A tryptophan stands out in the binding site of this target, a protein-tyrosine-phosphatase from Gammaproteobacteria. It sits on a helix among glutamines and an asparagine, while loops supply the rest of the site: a hydrophobic stretch ending in acidic residues, and a tyrosine beside an arginine. The binder is a 67-residue miniprotein that meets this site with two helices.

Target sequence: MDSVLVVCTANICRSPLAEVVLREALPKVAVESAGVAALVDESADPNARAVALEHGLDVSSHIARQIDAQLILQNELVLAMDAQQINWIVQQFPHARGRVFLLGHWSNESEVPDPYRLPIETFRDVFSLIEEYAAQWRARVG

Starting binder: SRAELDAEERRLVADFKRKNARLDRLRRIVRASGSPELMERIYDLHDAVVARFFARKAEIDEAKRRQ

Backbone model:
Amino acid sequence: MDSVLVVCTANICRSPLAEVVLREALPKVAVESAGVAALVDESADPNARAVALEHGLDVSSHIARQIDAQLILQNELVLAMDAQQINWIVQQFPHARGRVFLLGHWSNESEVPDPYRLPIETFRDVFSLIEEYAAQWRARVG
Amino acid sequence: SRAELDAEERRLVADFKRKNARLDRLRRIVRASGSPELMERIYDLHDAVVARFFARKAEIDEAKRRQ
């Protein structure tokens, strides 16, 4: 497995964090991110940036972008935060069926809650989940 | 019927895409104006569009499962 696309709604909170965490956990894998309803051209959320920095990770160059057919075709694995995102992706890109999973797939299909516009403590909780789930993917595919 | 639910879903997705595209354009215009209050309203509007879409999508998905 050589490529992963990680997806959330806006591509400013969860997926920028998941992108850098997965890139560190899977250093031989190309990792990118996108949103199903992206705030196109926005930087990562300030709280996401702050939490990444607490862990020595940098999302300052992140630019939000909308998921499209090319991103789906270029990535062998697609990881989403919740079932609604999976359903949307599979409906829009039927050929992705079978390649789209939750980031929390190995934790009983657990979802990653949306921290958008919530206090930084929520972003820290989300980051911890992302770390846990990324480690589980590393154990299976790494 | 399943055909009616599929058609409604297609309309819902098309409307969602149109609203997102319009909000992307509006956000760029408002950002150039430098108004933090208008930017906040744009983010609120985006949130509402997304929330309404996923709520209605979930209702359609549930109705399809009952068929």

The structures here are computed rather than measured, so every effect on binding is a prediction. Each candidate is made from the best design so far, called the template, and is compared with it.

## Candidate 1: positions 57 and 58

The first candidate changes Lys57 to Tyr and Ala58 to Asp on the binder's second helix. The lysine only grazes target Asn87 and Gln91, as the alanine does target Gln84. The binder with these changes is predicted to roughly match the template, which stays in place.

Tyr57 rests against target Trp88 and hydrogen-bonds to Gln91, while Asp58 bonds to target Gln84. Binder Glu9 and Lys17, however, lose their contacts with the same target helix, which may cancel the gain.

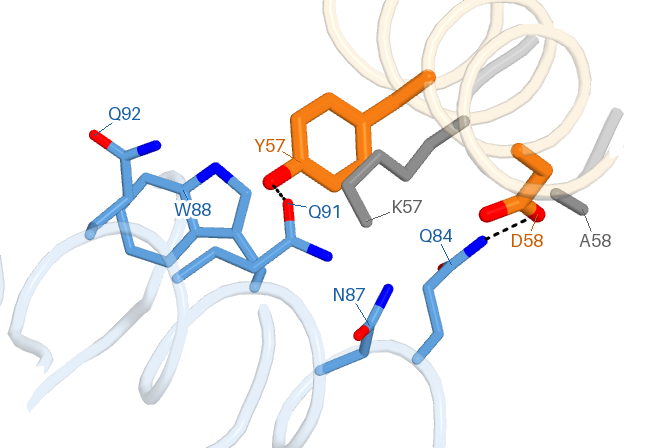
Lys57 to Tyr and Ala58 to Asp near target Gln84, Trp88 and Gln91, with old side chains gray, new ones orange and target residues blue. In every panel, a dashed line is a polar contact in that particular model; the text counts only contacts that most of the models share.

## Candidate 2: positions 40 and 61

Glu40 to Arg and Asp61 to Ala replace acids on the second helix. Glu40 forms a salt bridge with target Arg117, and Asp61 skims target Asn87. The modelled interaction loses strength against the template.

Arg40 hardly reaches target Arg117, and Ala61 has no lasting contact. Facing an arginine with another positive charge is the likely cost.

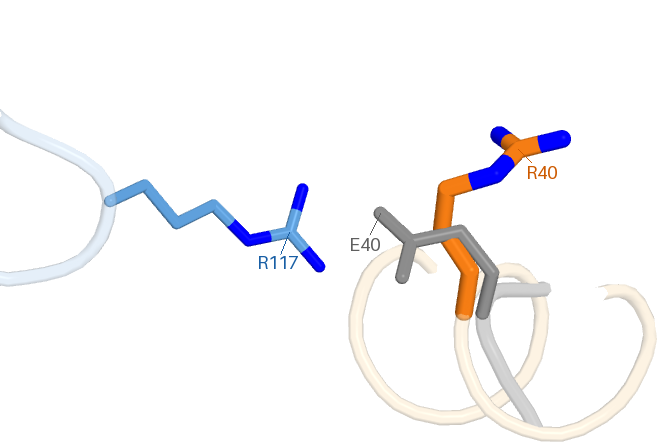
Glu40 to Arg beside target Arg117.

## Candidate 3: positions 27 and 40

Here Arg27 changes to His and Glu40 to Leu. Arg27, on the first helix, lies against target Leu39, hydrogen-bonds to the target backbone at Val40 and forms a salt bridge with target Glu42. Glu40 pairs with target Arg117. With these changes, the binder is expected to bind far less tightly.

No reliable bound arrangement emerges, so new contacts cannot be assigned. Histidine is shorter than arginine and mostly neutral, and leucine is uncharged, so both salt bridges are probably forfeited.

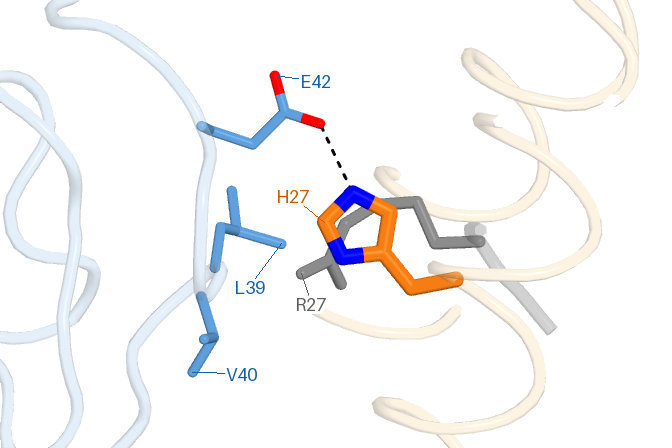
Arg27 to His with target Leu39, Val40 and Glu42.

## Candidate 4: positions 44 and 50

Asp44 to Ser and Val50 to Gly both fall on the second helix. Asp44 forms a salt bridge with target Arg117, and Val50 brushes target Thr9 and Ala37. This binder is predicted to underperform the template by a wide margin.

Ser44 keeps only a faint contact with target Arg117, and Gly50 makes no steady one. The lost charge pair may be responsible, as may glycine's tendency to destabilize a helix.

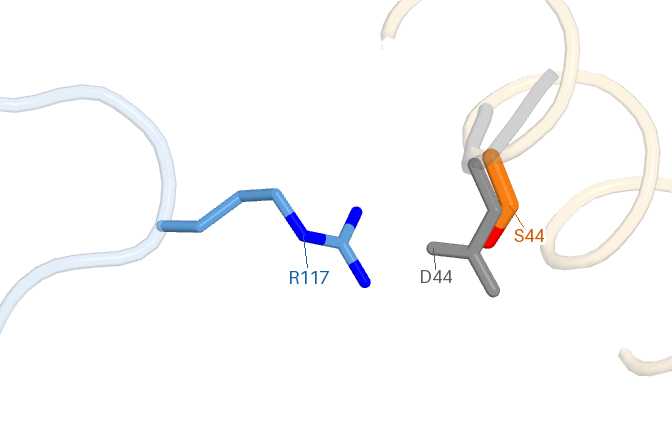
Asp44 to Ser next to target Arg117.

## Candidate 5: positions 31 and 57

The next changes are Arg31 to Met and Lys57 to Glu. Arg31, on the first helix, pairs with target Glu42, while Lys57 lightly touches target Asn87 and Gln91. The computed interaction is weaker than the template's.

Met31 leans on target Glu42 but cannot complement its charge, and Glu57 finds no regular partner. Binder Val13 gains a contact with target Gln92, apparently too little to compensate.

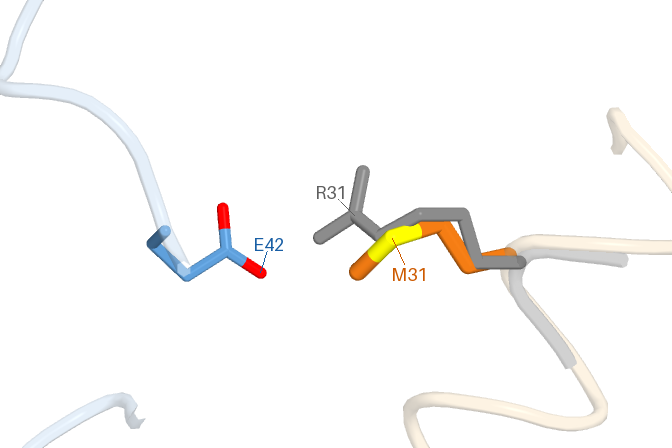
Arg31 to Met beside target Glu42.

## Candidate 6: positions 9 and 20

On the first helix, Glu9 changes to Gln and Asn20 to Leu. Glu9 rests against target Gln91, and Asn20 just reaches target Ala37. With these changes, the binder is predicted to bind more tightly, and it becomes the template.

Gln9 hydrogen-bonds to target Gln91, and Leu20 packs against target Ala37, whose methyl group plausibly suits leucine better than a polar amide. Binder Lys57 also engages target Asn87 and Trp88. Either change could account for the gain, and both carry forward.

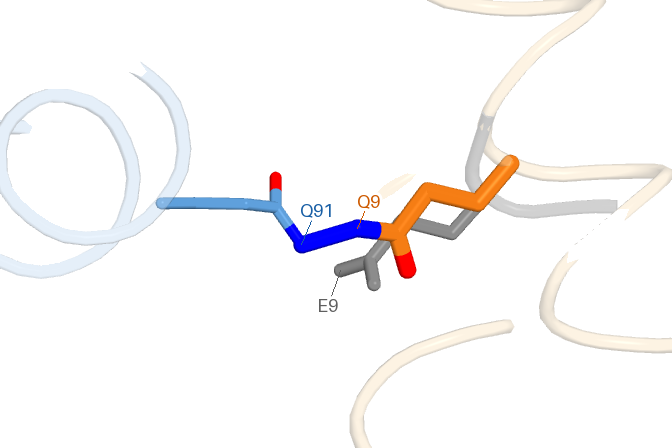
Glu9 to Gln next to target Gln91.

## Candidate 7: positions 46 and 54

His46 to Trp and Phe54 to Thr alter rings on the second helix. His46 hydrogen-bonds to the target backbone at Ala37 and contacts target Leu39. Phe54 nestles among target Val36, Gln84 and Trp88. This binder is predicted to fall far short of the template.

Trp46 keeps the backbone bond and spreads to target Thr9, Ala10 and Tyr116, but Thr54 merely grazes target Gln84. Binder Asp24, Val50 and Lys57 also lose contacts. The loss of the phenyl ring may outweigh the added packing, or the bulky tryptophan may displace the binder.

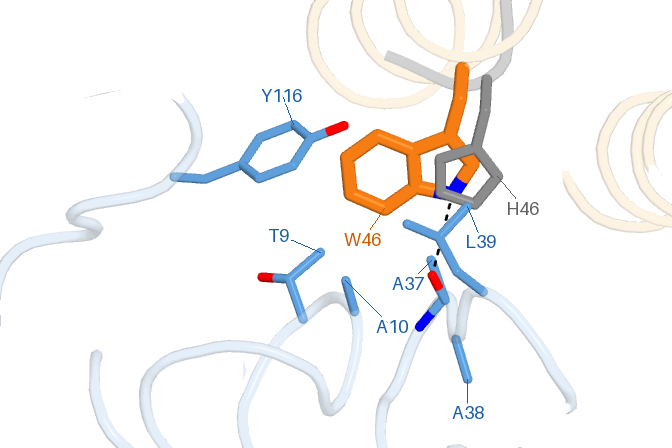
His46 to Trp among target Thr9, Ala10, Ala37, Leu39 and Tyr116.

## Candidate 8: positions 27 and 46

This candidate combines Arg27 to Tyr with His46 to Asp. Both original residues touch target Leu39 and bond to the backbone of its loop. The modelled interaction loses a great deal of strength against the template.

The binder's placement is too uncertain to interpret. Removing a positive charge and adding a negative one is probably a poor match for a loop bearing target Asp41 and Glu42.

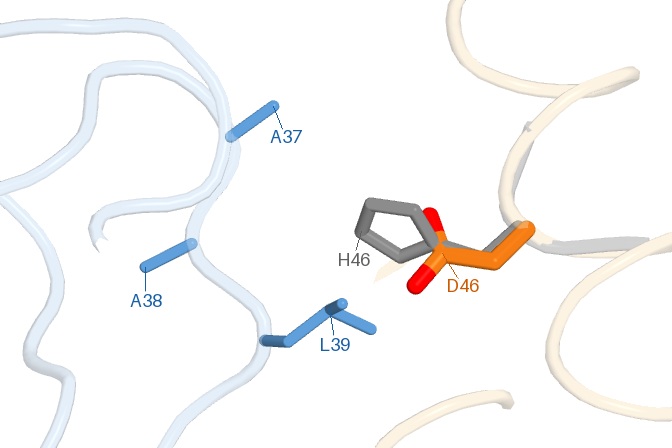
His46 to Asp, laid onto the template's pose, with target Ala37, Ala38 and Leu39.

## Candidate 9: positions 20 and 54

Leu20 to Phe and Phe54 to Tyr each enlarge a side chain. Leu20 contacts target Ala37, and Phe54 contacts target Val36, Gln84 and Trp88. With these changes, the binder is expected to bind much less tightly.

The prediction settles on no dependable complex. Either larger residue could crowd its site, and tyrosine's hydroxyl would be costly to bury without a hydrogen-bond partner.

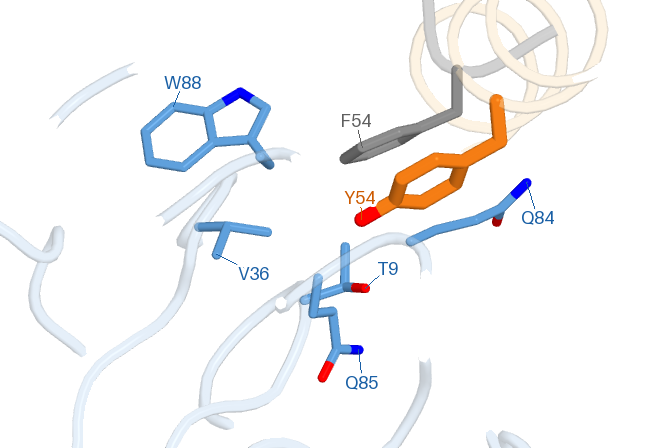
Phe54 to Tyr among target Thr9, Val36, Gln84, Gln85 and Trp88.

## Candidate 10: positions 31 and 54

Phe54 to Tyr now accompanies Arg31 to Gln. Phe54 sits against target Val36, Gln84 and Trp88, and Arg31 pairs with target Glu42. This binder is predicted to underperform the template severely.

Again the bound arrangement is uncertain. Tyr54 is common to this candidate and the previous one, suggesting that its hydroxyl is poorly tolerated, although it is not tested alone and Gln31 also gives up a charge.

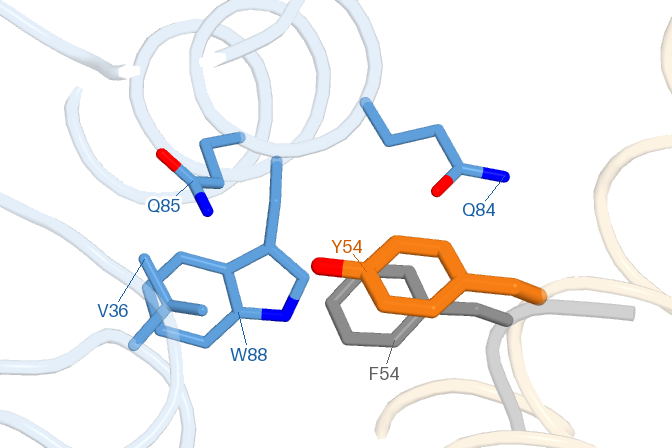
Phe54 to Tyr with target Val36, Gln84, Gln85 and Trp88.

## Candidate 11: positions 27 and 57

Here Arg27 changes to Gln and Lys57 to Leu. Arg27 engages target Leu39, Val40 and Glu42, while Lys57 bonds to target Asn87 and lies along Trp88. The computed interaction is far weaker than the template's.

Gln27 hydrogen-bonds to target Glu42 but lacks the salt bridge and the backbone bond. Leu57 only skims the target helix, and binder Asp24 and Val50 lose their packing. Every replacement of Arg27 so far accompanies a large predicted loss, hinting that its reach and charge matter.

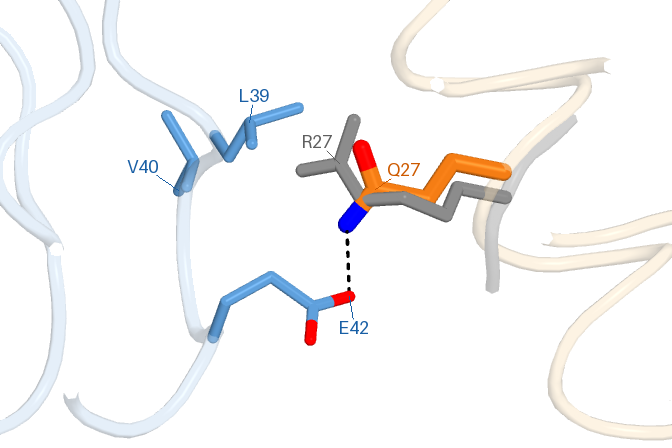
Arg27 to Gln beside target Leu39, Val40 and Glu42.

## Candidate 12: positions 20 and 27

Leu20 to His and Arg27 to Glu both lie on the first helix. Leu20 covers target Ala37, and Arg27 meets the same loop at target Leu39, Val40 and Glu42. With these changes, the binder is predicted to bind far less tightly.

There is no trustworthy pose to inspect. Glu27 would likely repel target Glu42, and His20 would put a polar ring against a nonpolar spot.

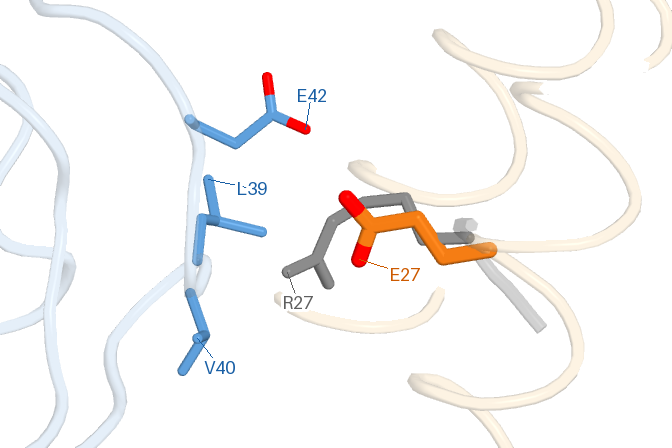
Arg27 to Glu, laid onto the template's pose, with target Leu39, Val40 and Glu42.

## Candidate 13: positions 24 and 61

Asp24 to Asn and Asp61 to Asn turn an acid on each helix into its amide. Asp24 rests on target Val40, and Asp61 brushes target Asn87 and Gln91. This binder is predicted to be about level with the template, and neither change is kept.

Asn24 adds a hydrogen bond to the target backbone at Val40, Asn61 bonds to target Asn87, and binder Arg28 pairs with target Asp41. These added contacts do not explain the level result, though exposed polar bonds often merely replace bonds to water.

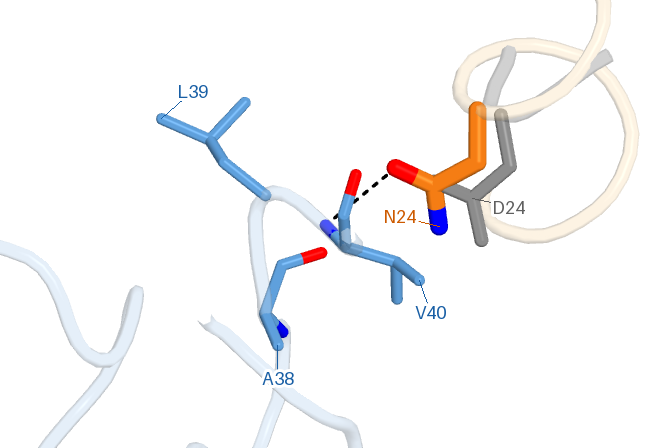
Asp24 to Asn near target Ala38, Leu39 and Val40.

## Candidate 14: positions 43 and 47

On the second helix, Tyr43 changes to Phe and Asp47 to Ser. Tyr43 contacts target Leu39 and hydrogen-bonds to Glu42. Asp47 bonds to target Tyr116 and forms a salt bridge with Arg117. The modelled interaction gains strength over the template, and both changes carry forward.

Phe43 packs against target Ile12 and Tyr116 as well as Leu39 and Glu42, while Ser47 stays against target Tyr116. Binder Asp44 gains a bond to that tyrosine, Glu40 packs against target Arg117, and Arg28 pairs with target Asp41, although Asp24 leaves target Val40. The smaller side chains may let the ring settle between the loops, more than repaying the lost polar bonds.

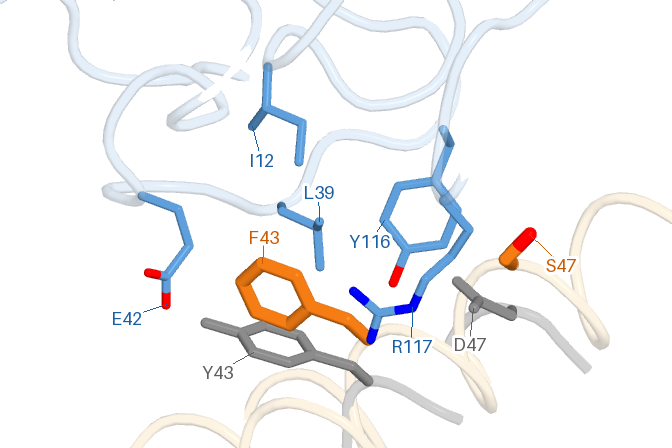
Tyr43 to Phe and Asp47 to Ser among target Ile12, Leu39, Glu42, Tyr116 and Arg117.

## Candidate 15: positions 16 and 57

The new template receives Phe16 to Leu and Lys57 to Tyr. Phe16, on the first helix, grazes target Ala37 and Trp88. Lys57 lies along that tryptophan and bonds to target Asn87 and Gln91. With these changes, the binder is expected to bind less tightly.

Leu16 has no steady contact, and Tyr57 keeps the packing on target Trp88 without the hydrogen bonds. The loss may reflect those missing bonds or the reduced bulk at position 16.

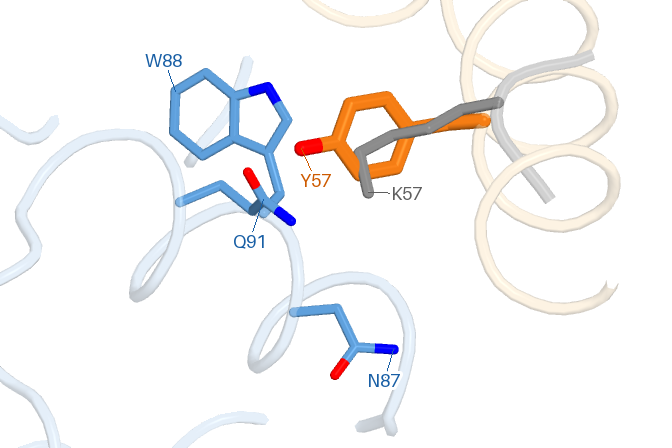
Lys57 to Tyr with target Asn87, Trp88 and Gln91.

## Candidate 16: positions 47 and 53

Ser47 to Asp restores a starting residue, alongside Phe53 to His. Ser47 touches target Tyr116, and Phe53 lies against target Trp88. This binder is predicted to underperform the template.

Asp47 regains its salt bridge with target Arg117, and His53 hydrogen-bonds to target Trp88. Some packing appears along the first helix, but binder Phe43 leaves target Ile12 and binder Val13 leaves target Trp88. This fits the idea that a small residue at 47 helps Phe43 settle, though the more polar ring at 53 could also be responsible.

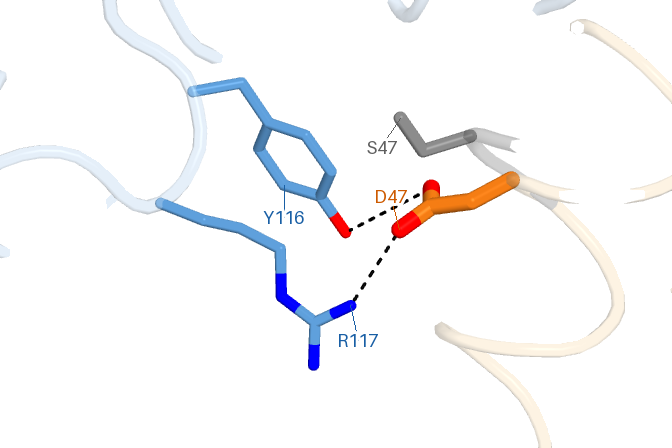
Ser47 to Asp beside target Tyr116 and Arg117.

## Candidate 17: positions 57 and 58

Lys57 to Tyr and Ala58 to Asp return on the current template. Here Lys57 bonds to target Asn87 and Gln91 and contacts Trp88, while Ala58 has no regular partner. The modelled interaction keeps roughly the strength of the template, which is retained.

Tyr57 packs against target Trp88 and bonds to Gln91, and Asp58 bonds to target Gln84. Binder Asp61 takes up bonds to target Asn87 and Gln91, while Val50 slips off target Thr9. One polar network seems to replace another of similar worth.

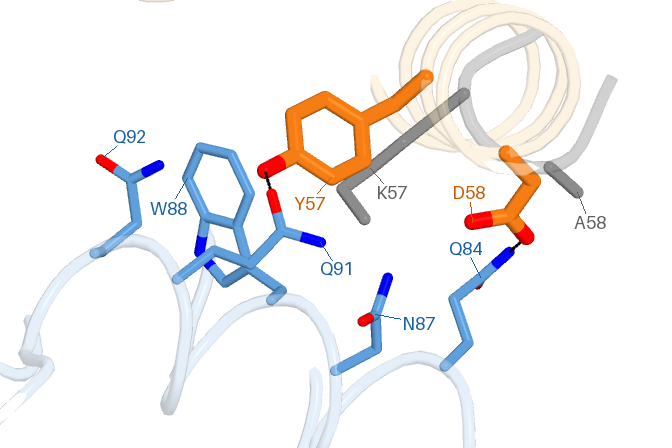
Lys57 to Tyr and Ala58 to Asp beside target Gln84, Asn87, Trp88, Gln91 and Gln92.

## What the target wants

The best design overall is candidate 14, which carries Glu9 to Gln, Asn20 to Leu, Tyr43 to Phe and Asp47 to Ser. It is predicted to bind far better than the starting binder, and its interface is modelled with confidence.

Final binder: SRAELDAEQRRLVADFKRKLARLDRLRRIVRASGSPELMERIFDLHSAVVARFFARKAEIDEAKRRQ

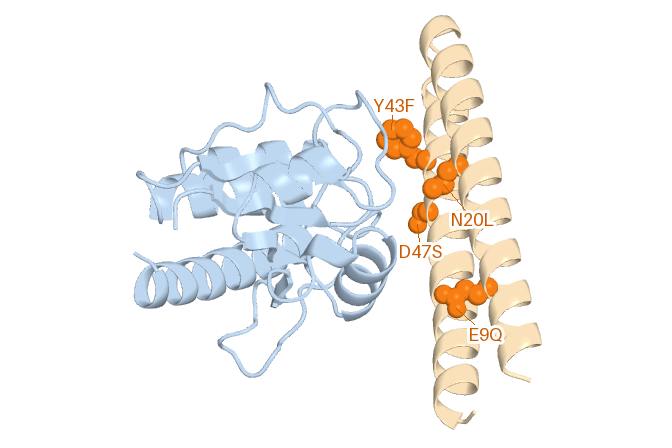
The whole final complex, with the target pale blue, the binder pale orange and the side chains that differ from the start as orange spheres.

Because the changes come in pairs, the role of any single position is an inference. The predictions favor a nonpolar center: binder Leu20 on target Ala37, Phe43 among target Ile12, Leu39 and Tyr116, binder Val50 on target Thr9, and binder Val13, Phe53 and Phe54 around target Trp88. They also favor a small, neutral residue at binder position 47 and the retention of His46, which bonds to the target backbone.

Around this center, they favor complementary charges. Binder Arg27, Arg28 and Arg31 face target Asp41 and Glu42, while binder Glu40 and Asp44 face target Arg117. Position 57 suits a side chain that both packs and hydrogen-bonds, either lysine or, together with Asp58, tyrosine.

The predictions argue most consistently against replacing Arg27, His46 or Phe54, even when the last gains only a hydroxyl. They also disfavor removing the charges at 31, 40 and 44, or placing glycine at 50. Extra hydrogen bonds at the rim do not reliably raise predicted affinity, whereas both advances come with added nonpolar packing against the target's loops.